Client: The target is a beta/gamma crystallin from Streptomycetaceae, or possibly one domain of it: MRIRTRRLTAGLFSAALVGSALAIAPTAQAQAPAAAASCYDFAIPYTKDAGDVDLPVGRLFSTSTACADINIKPNTNRYIKVCFETQGRLDCQANYTLAYAGQWNTIATNVRDGALFVFSFRSDARSTGSWAA

The starting minibinder is: GSALEEQYSYYYKNPDFFSSPENQSDFYEFLNYLLVQGRITKEDARELRRIFEENGGITLEQVEAYIRK

Here is the predicted structure of the unmutated complex.
């Protein structure tokens, strides 16, 4: 699993130094404006209580057909990663993304619909905001 | 998904759960589940959100009026 490359997803095709590298390096990209507007129409408010690092606790969120990515808009700056669940096992992104307060932040890109996940916060401080996935 | 179906089976046993405004986030998650299953459209989900917001809640019966098959 290559979750360690959050903004560098899809891996890097290996370019030989012999000059055959016409590869376009994968980049994290914001959703197109119209697709982002449709995605954020289905945003869901959240409250993560102080003392918790996972959102949600004791259950899972799921992605939907409304969004191609997993997104979050916290009210304060937070370092956040996504952990995906399959058959009782969580596999987490290797690195946190700094999610800036008051704006939408993409944490995971190109996620299948119906994928089960939690947000994992580096800090256990209370956090509020909205998420869209 | 079977895990999501088990998670949401509670609502079919408790049809007034969404009648309270504090359950808004759970309701929106349930709508996203229905979207993934192809049971409602995005337009349906927008309308169901509007009904919840205007009335401070919604019943499962009202939601089921939008559900396909």
């Amino acid at each position: 699993m290559r979750i360690r490359t959050r903004r560098l997803t899809a891996g890097l095709f290996s370019a030989a130094l012999v000059g055959s590298a016409l590869a376009i390096a994968p980049t994290a990209q914001a959703q197109a404006p119209a697709a982002a507007a449709s995605c954020y129409d289905f945003a869901i408010p959240y409250t993560k209580d102080a003392g918790d690092v996972d959102l949600p606790v004791g259950r899972l969120f799921s992605t939907s057909t409304a969004c191609a990515d997993i997104n979050i808009k916290p009210n304060t700056n937070r370092y956040i990663k996504v952990c995906f669940e399959t058959q009782g096992r969580l596999d987490c992104q290797a690195n946190y993304t700094l999610a800036y307060a008051g704006q939408w932040n993409t944490i995971a890109t190109n996620v299948r619909d119906g994928a089960l996940f939690v947000f994992s916060f580096r800090s256990d401080a209370r956090s509020t905001g909205s998420w869209a996935a | 998904g079977s895990a999501l179906e088990e998670q949401y089976s509670y609502y079919y046993k408790n049809p007034d759960f969404f009648s309270s405004p504090e359950n808004q986030s759970d309701f929106y998650e349930f709508l996203n589940y229905l979207l993934v299953q192809g049971r409602i459209t995005k337009e349906d989900a927008r309308e169901l959100r509007r009904i919840f917001e205007e009335n401070g809640g919604i019943t499962l019966e009202q939601v089921e009026a939008y559900i396909r098959k």

Where do they meet?

Consultant: Every structure and outcome here is a computed prediction, with no assay behind it. Binder helix 2 lies across target I44, P45, F61, S64 and W131, with its D26 and E29 forming salt bridges to target R59. Helix 3 gathers around target D41 and F42, while binder L4, in helix 1, touches target S62 and L116.

Client: The first step swaps Y28->W and R46->H. What happens?

Consultant: The design is predicted to bind far worse. In helix 2, binder Y28 rests against target I44 and P45, but tryptophan keeps only I44. In helix 3, histidine still touches target D41 and F42 but loses arginine's salt bridge to D41. Either change could be responsible.

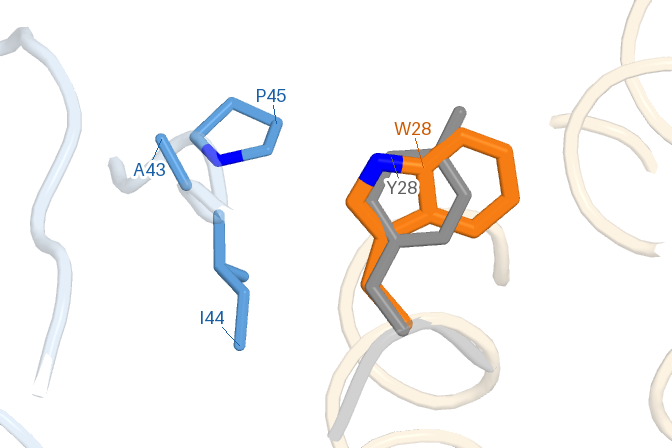
Y28->W beside target A43, I44 and P45, with the old side chain gray, the new one orange and the target blue. Only one of the repeated predictions is pictured each time, with dashes for its possible hydrogen bonds; some don't hold up in repeat predictions, and the text doesn't count them.

Client: What about Q7->E with R49->K?

Consultant: A large predicted loss, with no reliable placement for the binder. Its Q7 only grazes target R59 and L60, whereas its R49 lies against target F42 and hydrogen-bonds to the backbone of D41, F42 and A43. Lysine keeps the charge but may not reproduce the reach of arginine's broad tip.

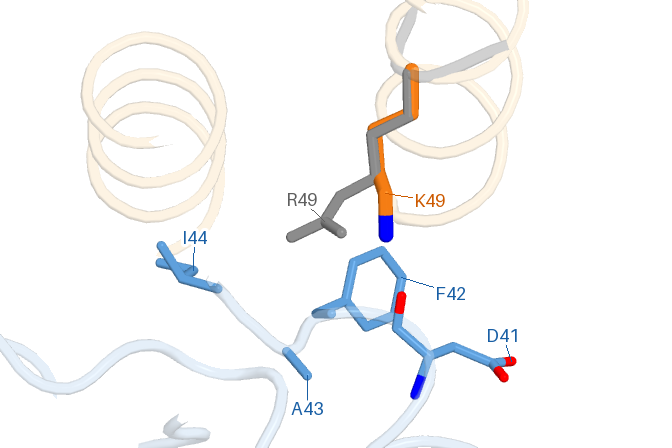
R49->K near target D41 through I44, with the variant overlaid on the earlier pose.

Client: And Y28->I with K42->I?

Consultant: This scores far below the running best, and the docking is uncertain. The original binder Y28 covers target I44 and P45, and binder K42 leans on target F42. Short, branched isoleucines may fit those surfaces poorly, though neither swap is isolated.

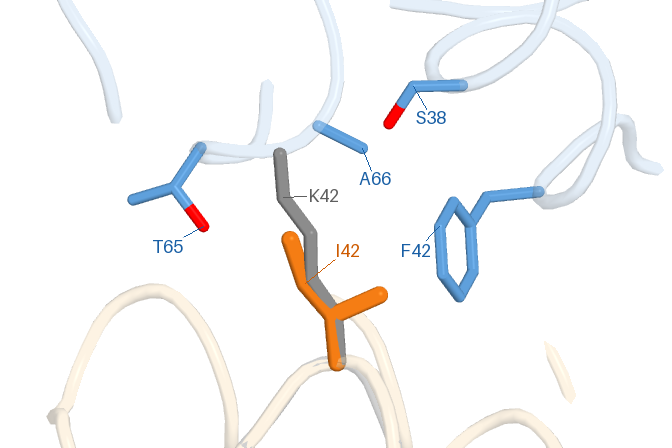
K42->I near target S38, F42, T65 and A66, with the variant overlaid on the earlier pose.

Client: How does A45->H do alone?

Consultant: It is much less likely to bind, by the model. Histidine touches target F42 as alanine does, but the pose shifts, and binder R49 loses its contact with F42 and its hydrogen bonds to the target's F42 and A43 backbone. The ring seems too bulky for this spot in helix 3.

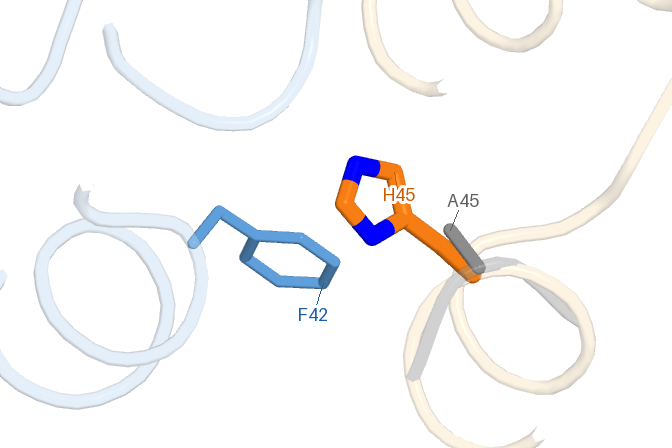
A45->H beside target F42, with the old binder overlaid on the new pose.

Client: Next is D26->V with L35->F.

Consultant: Predicted binding is about unchanged. Phenylalanine turns a marginal helix 2 position into a contact with target F42, S64 and A66. Meanwhile valine gives up the salt bridge to target R59, binder S25 loses its hydrogen bond to target P45, and binder N32 leaves target S64. Gains and losses may cancel.

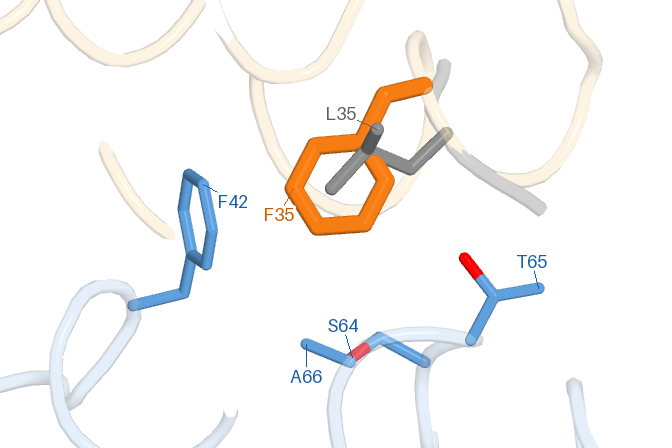
L35->F among target F42, S64, T65 and A66.

Client: What do S25->M and N32->R do?

Consultant: The predicted effect is strongly negative, and no dependable complex emerges. Methionine cannot replace binder S25's side-chain hydrogen bond to the target P45 backbone. Arginine puts a long, charged group where binder N32 meets target S64, which may crowd that loop.

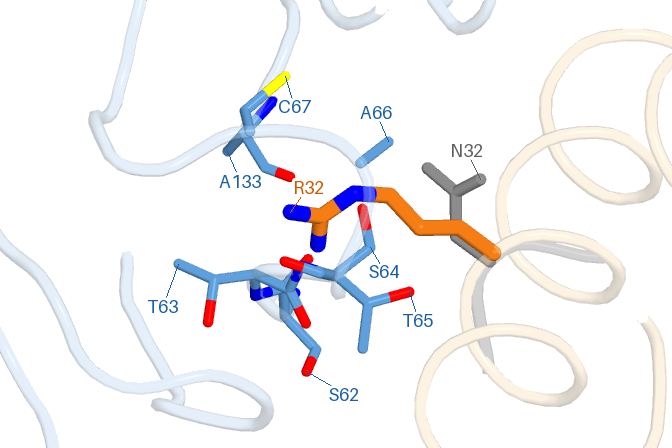
N32->R near target S62 through C67 and A133, with the variant overlaid on the earlier pose.

Client: Suppose we take N32->H with R46->S.

Consultant: That pair is predicted to bind much worse. Histidine adds contacts with target I44 and W131 and a hydrogen bond to the target S62 backbone. Serine, however, loses the salt bridge to target D41 and hardly reaches target F42. That loss may outweigh the additions, or the histidine may itself fit poorly.

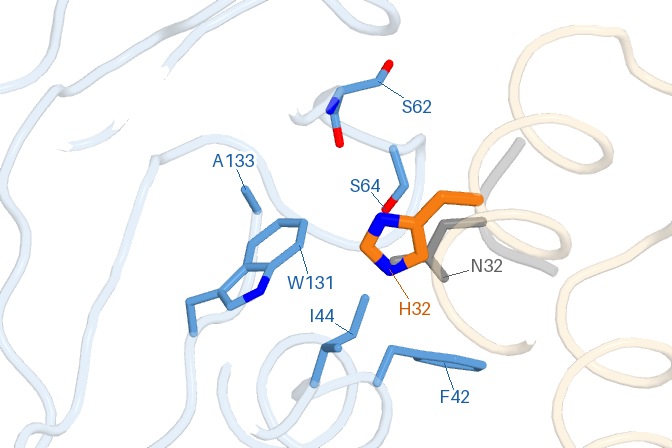
N32->H among target F42, I44, S62, S64 and W131.

Client: And Y10->F?

Consultant: It scores level with the running best. Neither ring at this helix 1 position makes lasting contact with the target, so removing the hydroxyl seems to matter little.

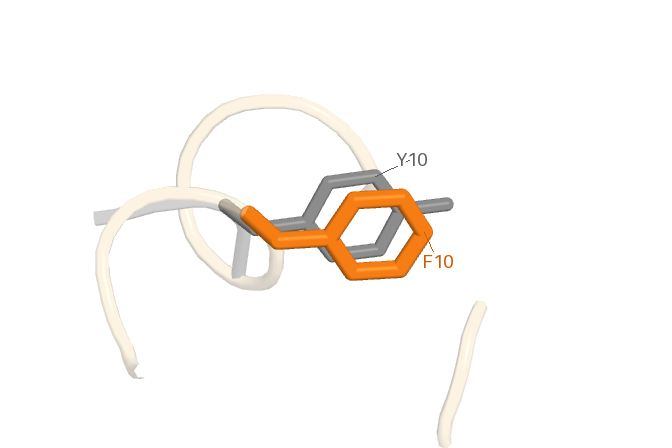
Y10->F, with no target residue close enough to draw.

Client: How about L4->F and Q7->F, also in helix 1?

Consultant: A predicted loss. Binder L4 touches target S62 and L116, but phenylalanine retains only S62. The other new ring loses even Q7's faint contact with target R59 and L60. Larger hydrophobic side chains here cover less of the target.

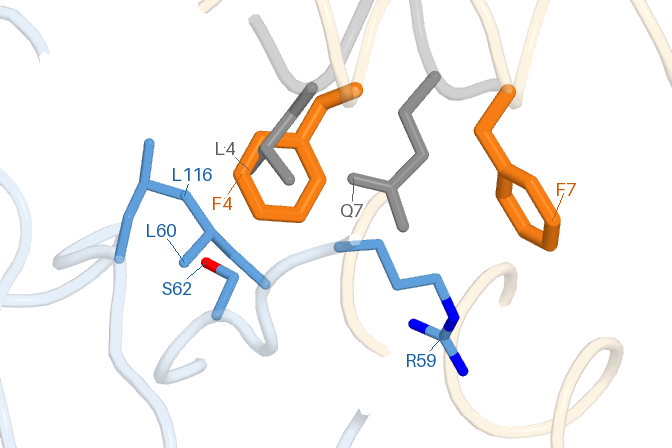
L4->F and Q7->F near target R59, L60, S62 and L116.

Client: What does E29->R do?

Consultant: By the model, the design is far less likely to bind, and its position becomes uncertain. Binder E29 lies against target I44, F61 and W131 while pairing with target R59. Reversing its charge probably replaces that attraction with repulsion in the middle of the interface.

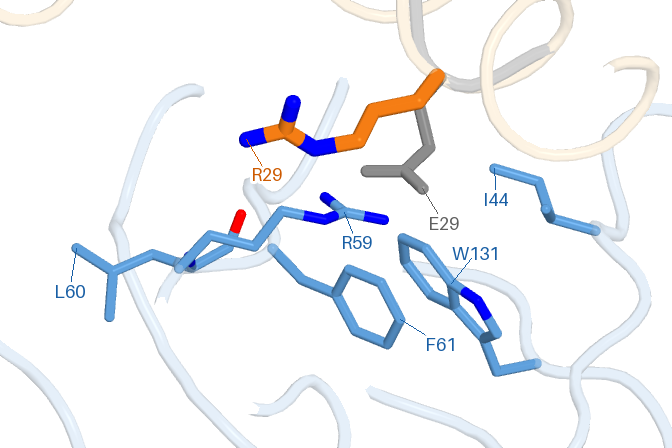
E29->R near target I44, R59, F61 and W131, with the variant overlaid on the earlier pose.

Client: Now Y28->W with A45->W?

Consultant: The predicted loss is large. Binder W28 again misses target P45. Binder W45 touches target F42, but helix 2 contacts rearrange, with E29 leaving target W131 and N32 trading target S64 for the target S62 backbone. Crowding at binder position 45 would fit the histidine result, though both swaps may contribute.

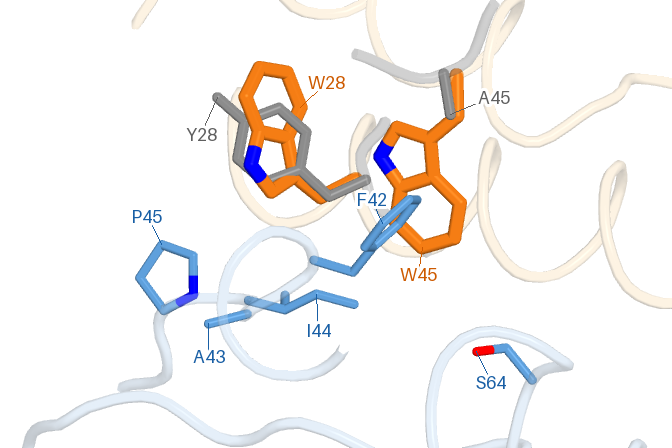
Y28->W and A45->W near target F42, A43, I44, P45 and S64.

Client: What about V36->L?

Consultant: It is predicted to bind better and becomes the running best. In helix 2, valine touches target S64 and G114, while leucine touches G114 and D113. Binder N32 also gains a hydrogen bond to the target F42 backbone. Leucine's extra reach appears to suit the target's D113 loop.

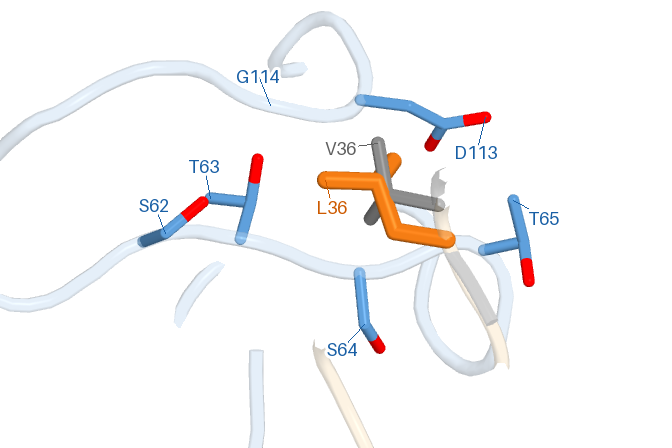
V36->L near target S62 through T65, D113 and G114.

Client: With L36 in place, what do L35->R and K42->E do?

Consultant: There is no real predicted change, so neither is kept. Arginine reaches target F42, where leucine only brushes target T65 and A66. Glutamate stays against F42 but loses lysine's hydrogen bond to target S38, and binder N32 loses its backbone bond. A positive charge at binder position 42 seems dispensable in this pairing.

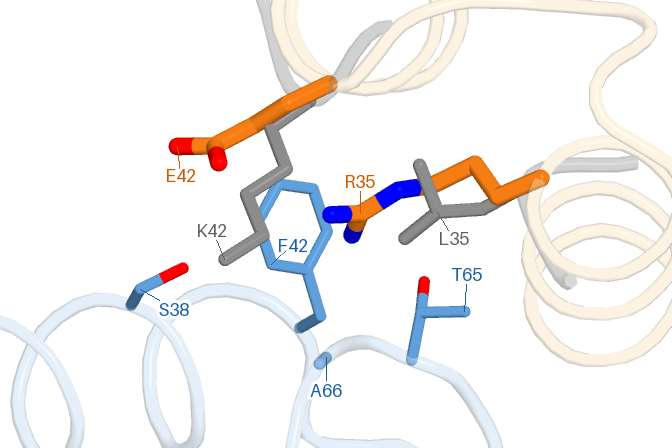
K42->E and L35->R near target S38, F42, T65 and A66.

Client: And N32->M with A45->V?

Consultant: A predicted gain, and both swaps join L36 in the running best. Methionine exchanges asparagine's backbone hydrogen bond for side-chain contact with target F42, while keeping target S64. Valine stays against F42. Elsewhere, binder Q7 bonds to the target L60 backbone and binder K42 reaches target A66, although binder S25 loses its hydrogen bond. A snugger nonpolar fit around the F42 ring is a plausible cause, but the credit belongs to the pair.

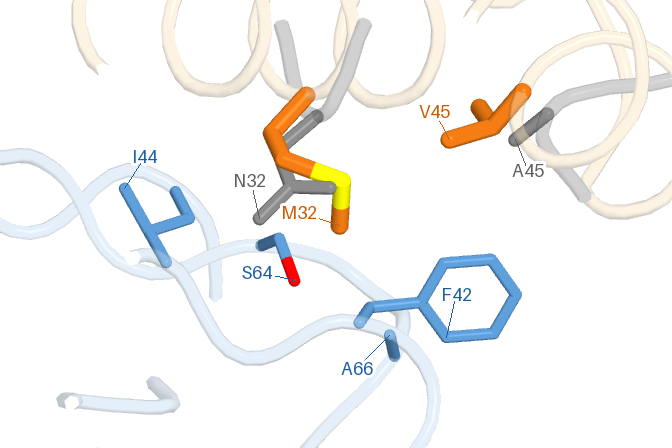
N32->M and A45->V near target F42, I44, S64 and A66.

Client: What happens with E64->M?

Consultant: The predicted effect is neutral. This binder position is in helix 4, where neither side chain engages the target consistently.

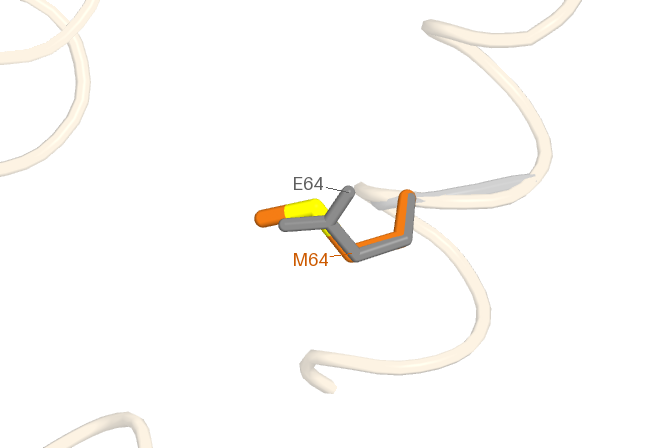
E64->M, with the old binder overlaid on the new pose and no target residue near enough to draw.

Client: And S2->E with A3->I?

Consultant: They score about the same as the running best, which stays. Binder position 2 remains off the interface. Isoleucine settles against target L116, which alanine only skims, but that added contact at the start of helix 1 brings no evident benefit.

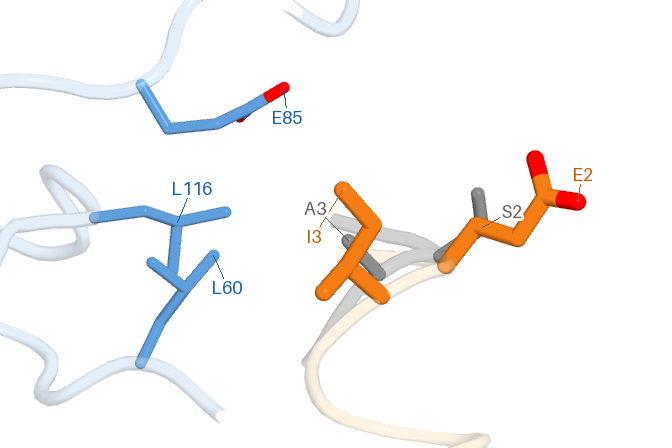
A3->I and S2->E near target L60, E85 and L116.

Client: How do Y28->L and E29->F fare?

Consultant: Far below the running best in predicted binding. Leucine keeps target I44 but misses P45. Phenylalanine preserves the contacts with target I44, F61 and W131, yet cannot form the salt bridge to R59. Binder L4 also leaves target S62. Hydrophobic contact alone may not replace glutamate's charge, though the missing tyrosine could matter too.

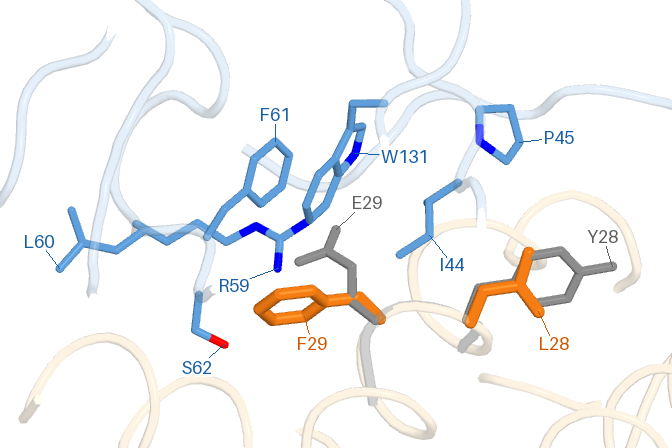
E29->F and Y28->L near target I44, P45, R59, F61 and W131.

Client: What about L4->A with R49->K?

Consultant: The design is less likely to bind, by the model. Alanine is too short to keep leucine's contacts with target S62 and L116. Lysine bonds to the target D41 backbone, but loses arginine's contact with F42 and its bonds to the F42 and A43 backbone. Both swaps thin the interface, so either could explain the result.

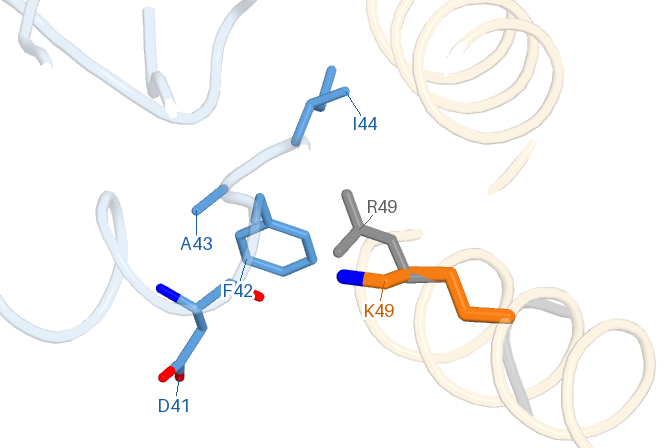
R49->K beside target D41, F42, A43 and I44.

Client: And S2->E with Q24->R?

Consultant: Predicted binding holds steady, and the swaps are dropped. Binder E2 stays clear of the target, and in helix 2 arginine merely grazes target P45, as glutamine does. Binder S25 regains its hydrogen bond to the P45 backbone without apparent benefit.

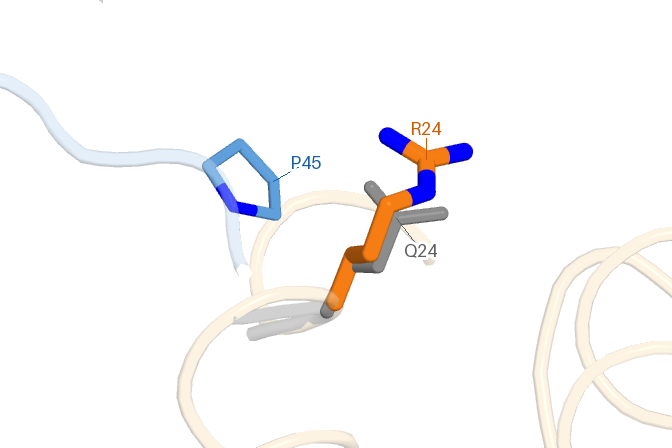
Q24->R beside target P45.

Client: Which design is best overall?

Consultant: The one carrying N32->M, V36->L and A45->V. It is predicted to bind far better than the start, with a confidently modelled interface. Its sequence is: GSALEEQYSYYYKNPDFFSSPENQSDFYEFLMYLLLQGRITKEDVRELRRIFEENGGITLEQVEAYIRK

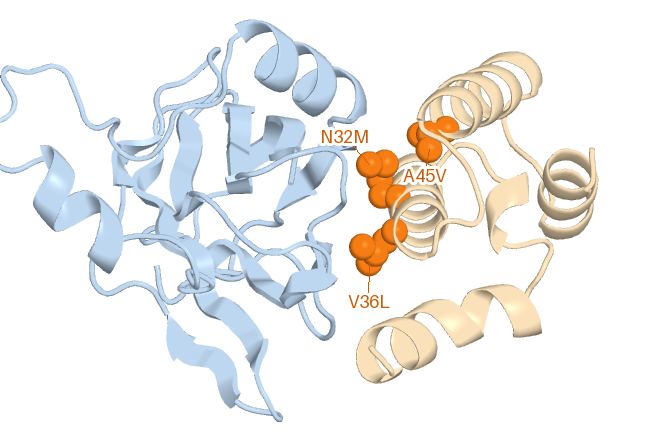
The whole final complex, with the target pale blue, the binder pale orange and the side chains that differ from the start as orange spheres.

Client: So what does this target want from a binder?

Consultant: The predictions favor nonpolar side chains of moderate size around target F42, with binder M32 and V45 as a pair, and a leucine at binder position 36 to reach target D113 and G114. They also favor glutamate at binder position 29, pairing with target R59 while lying against I44, F61 and W131.

Binder Y28 over target I44 and P45, R46 paired with target D41, R49 on the target F42 and A43 backbone, and L4 against target S62 and L116 all look worth keeping. Every replacement of these comes with a predicted loss, though always alongside another swap.

The clearest things to avoid are a positive charge at binder position 29 and a bulky ring at binder position 45. Swaps away from the interface or at its rim offer little, and extra contacts alone do not ensure a predicted gain.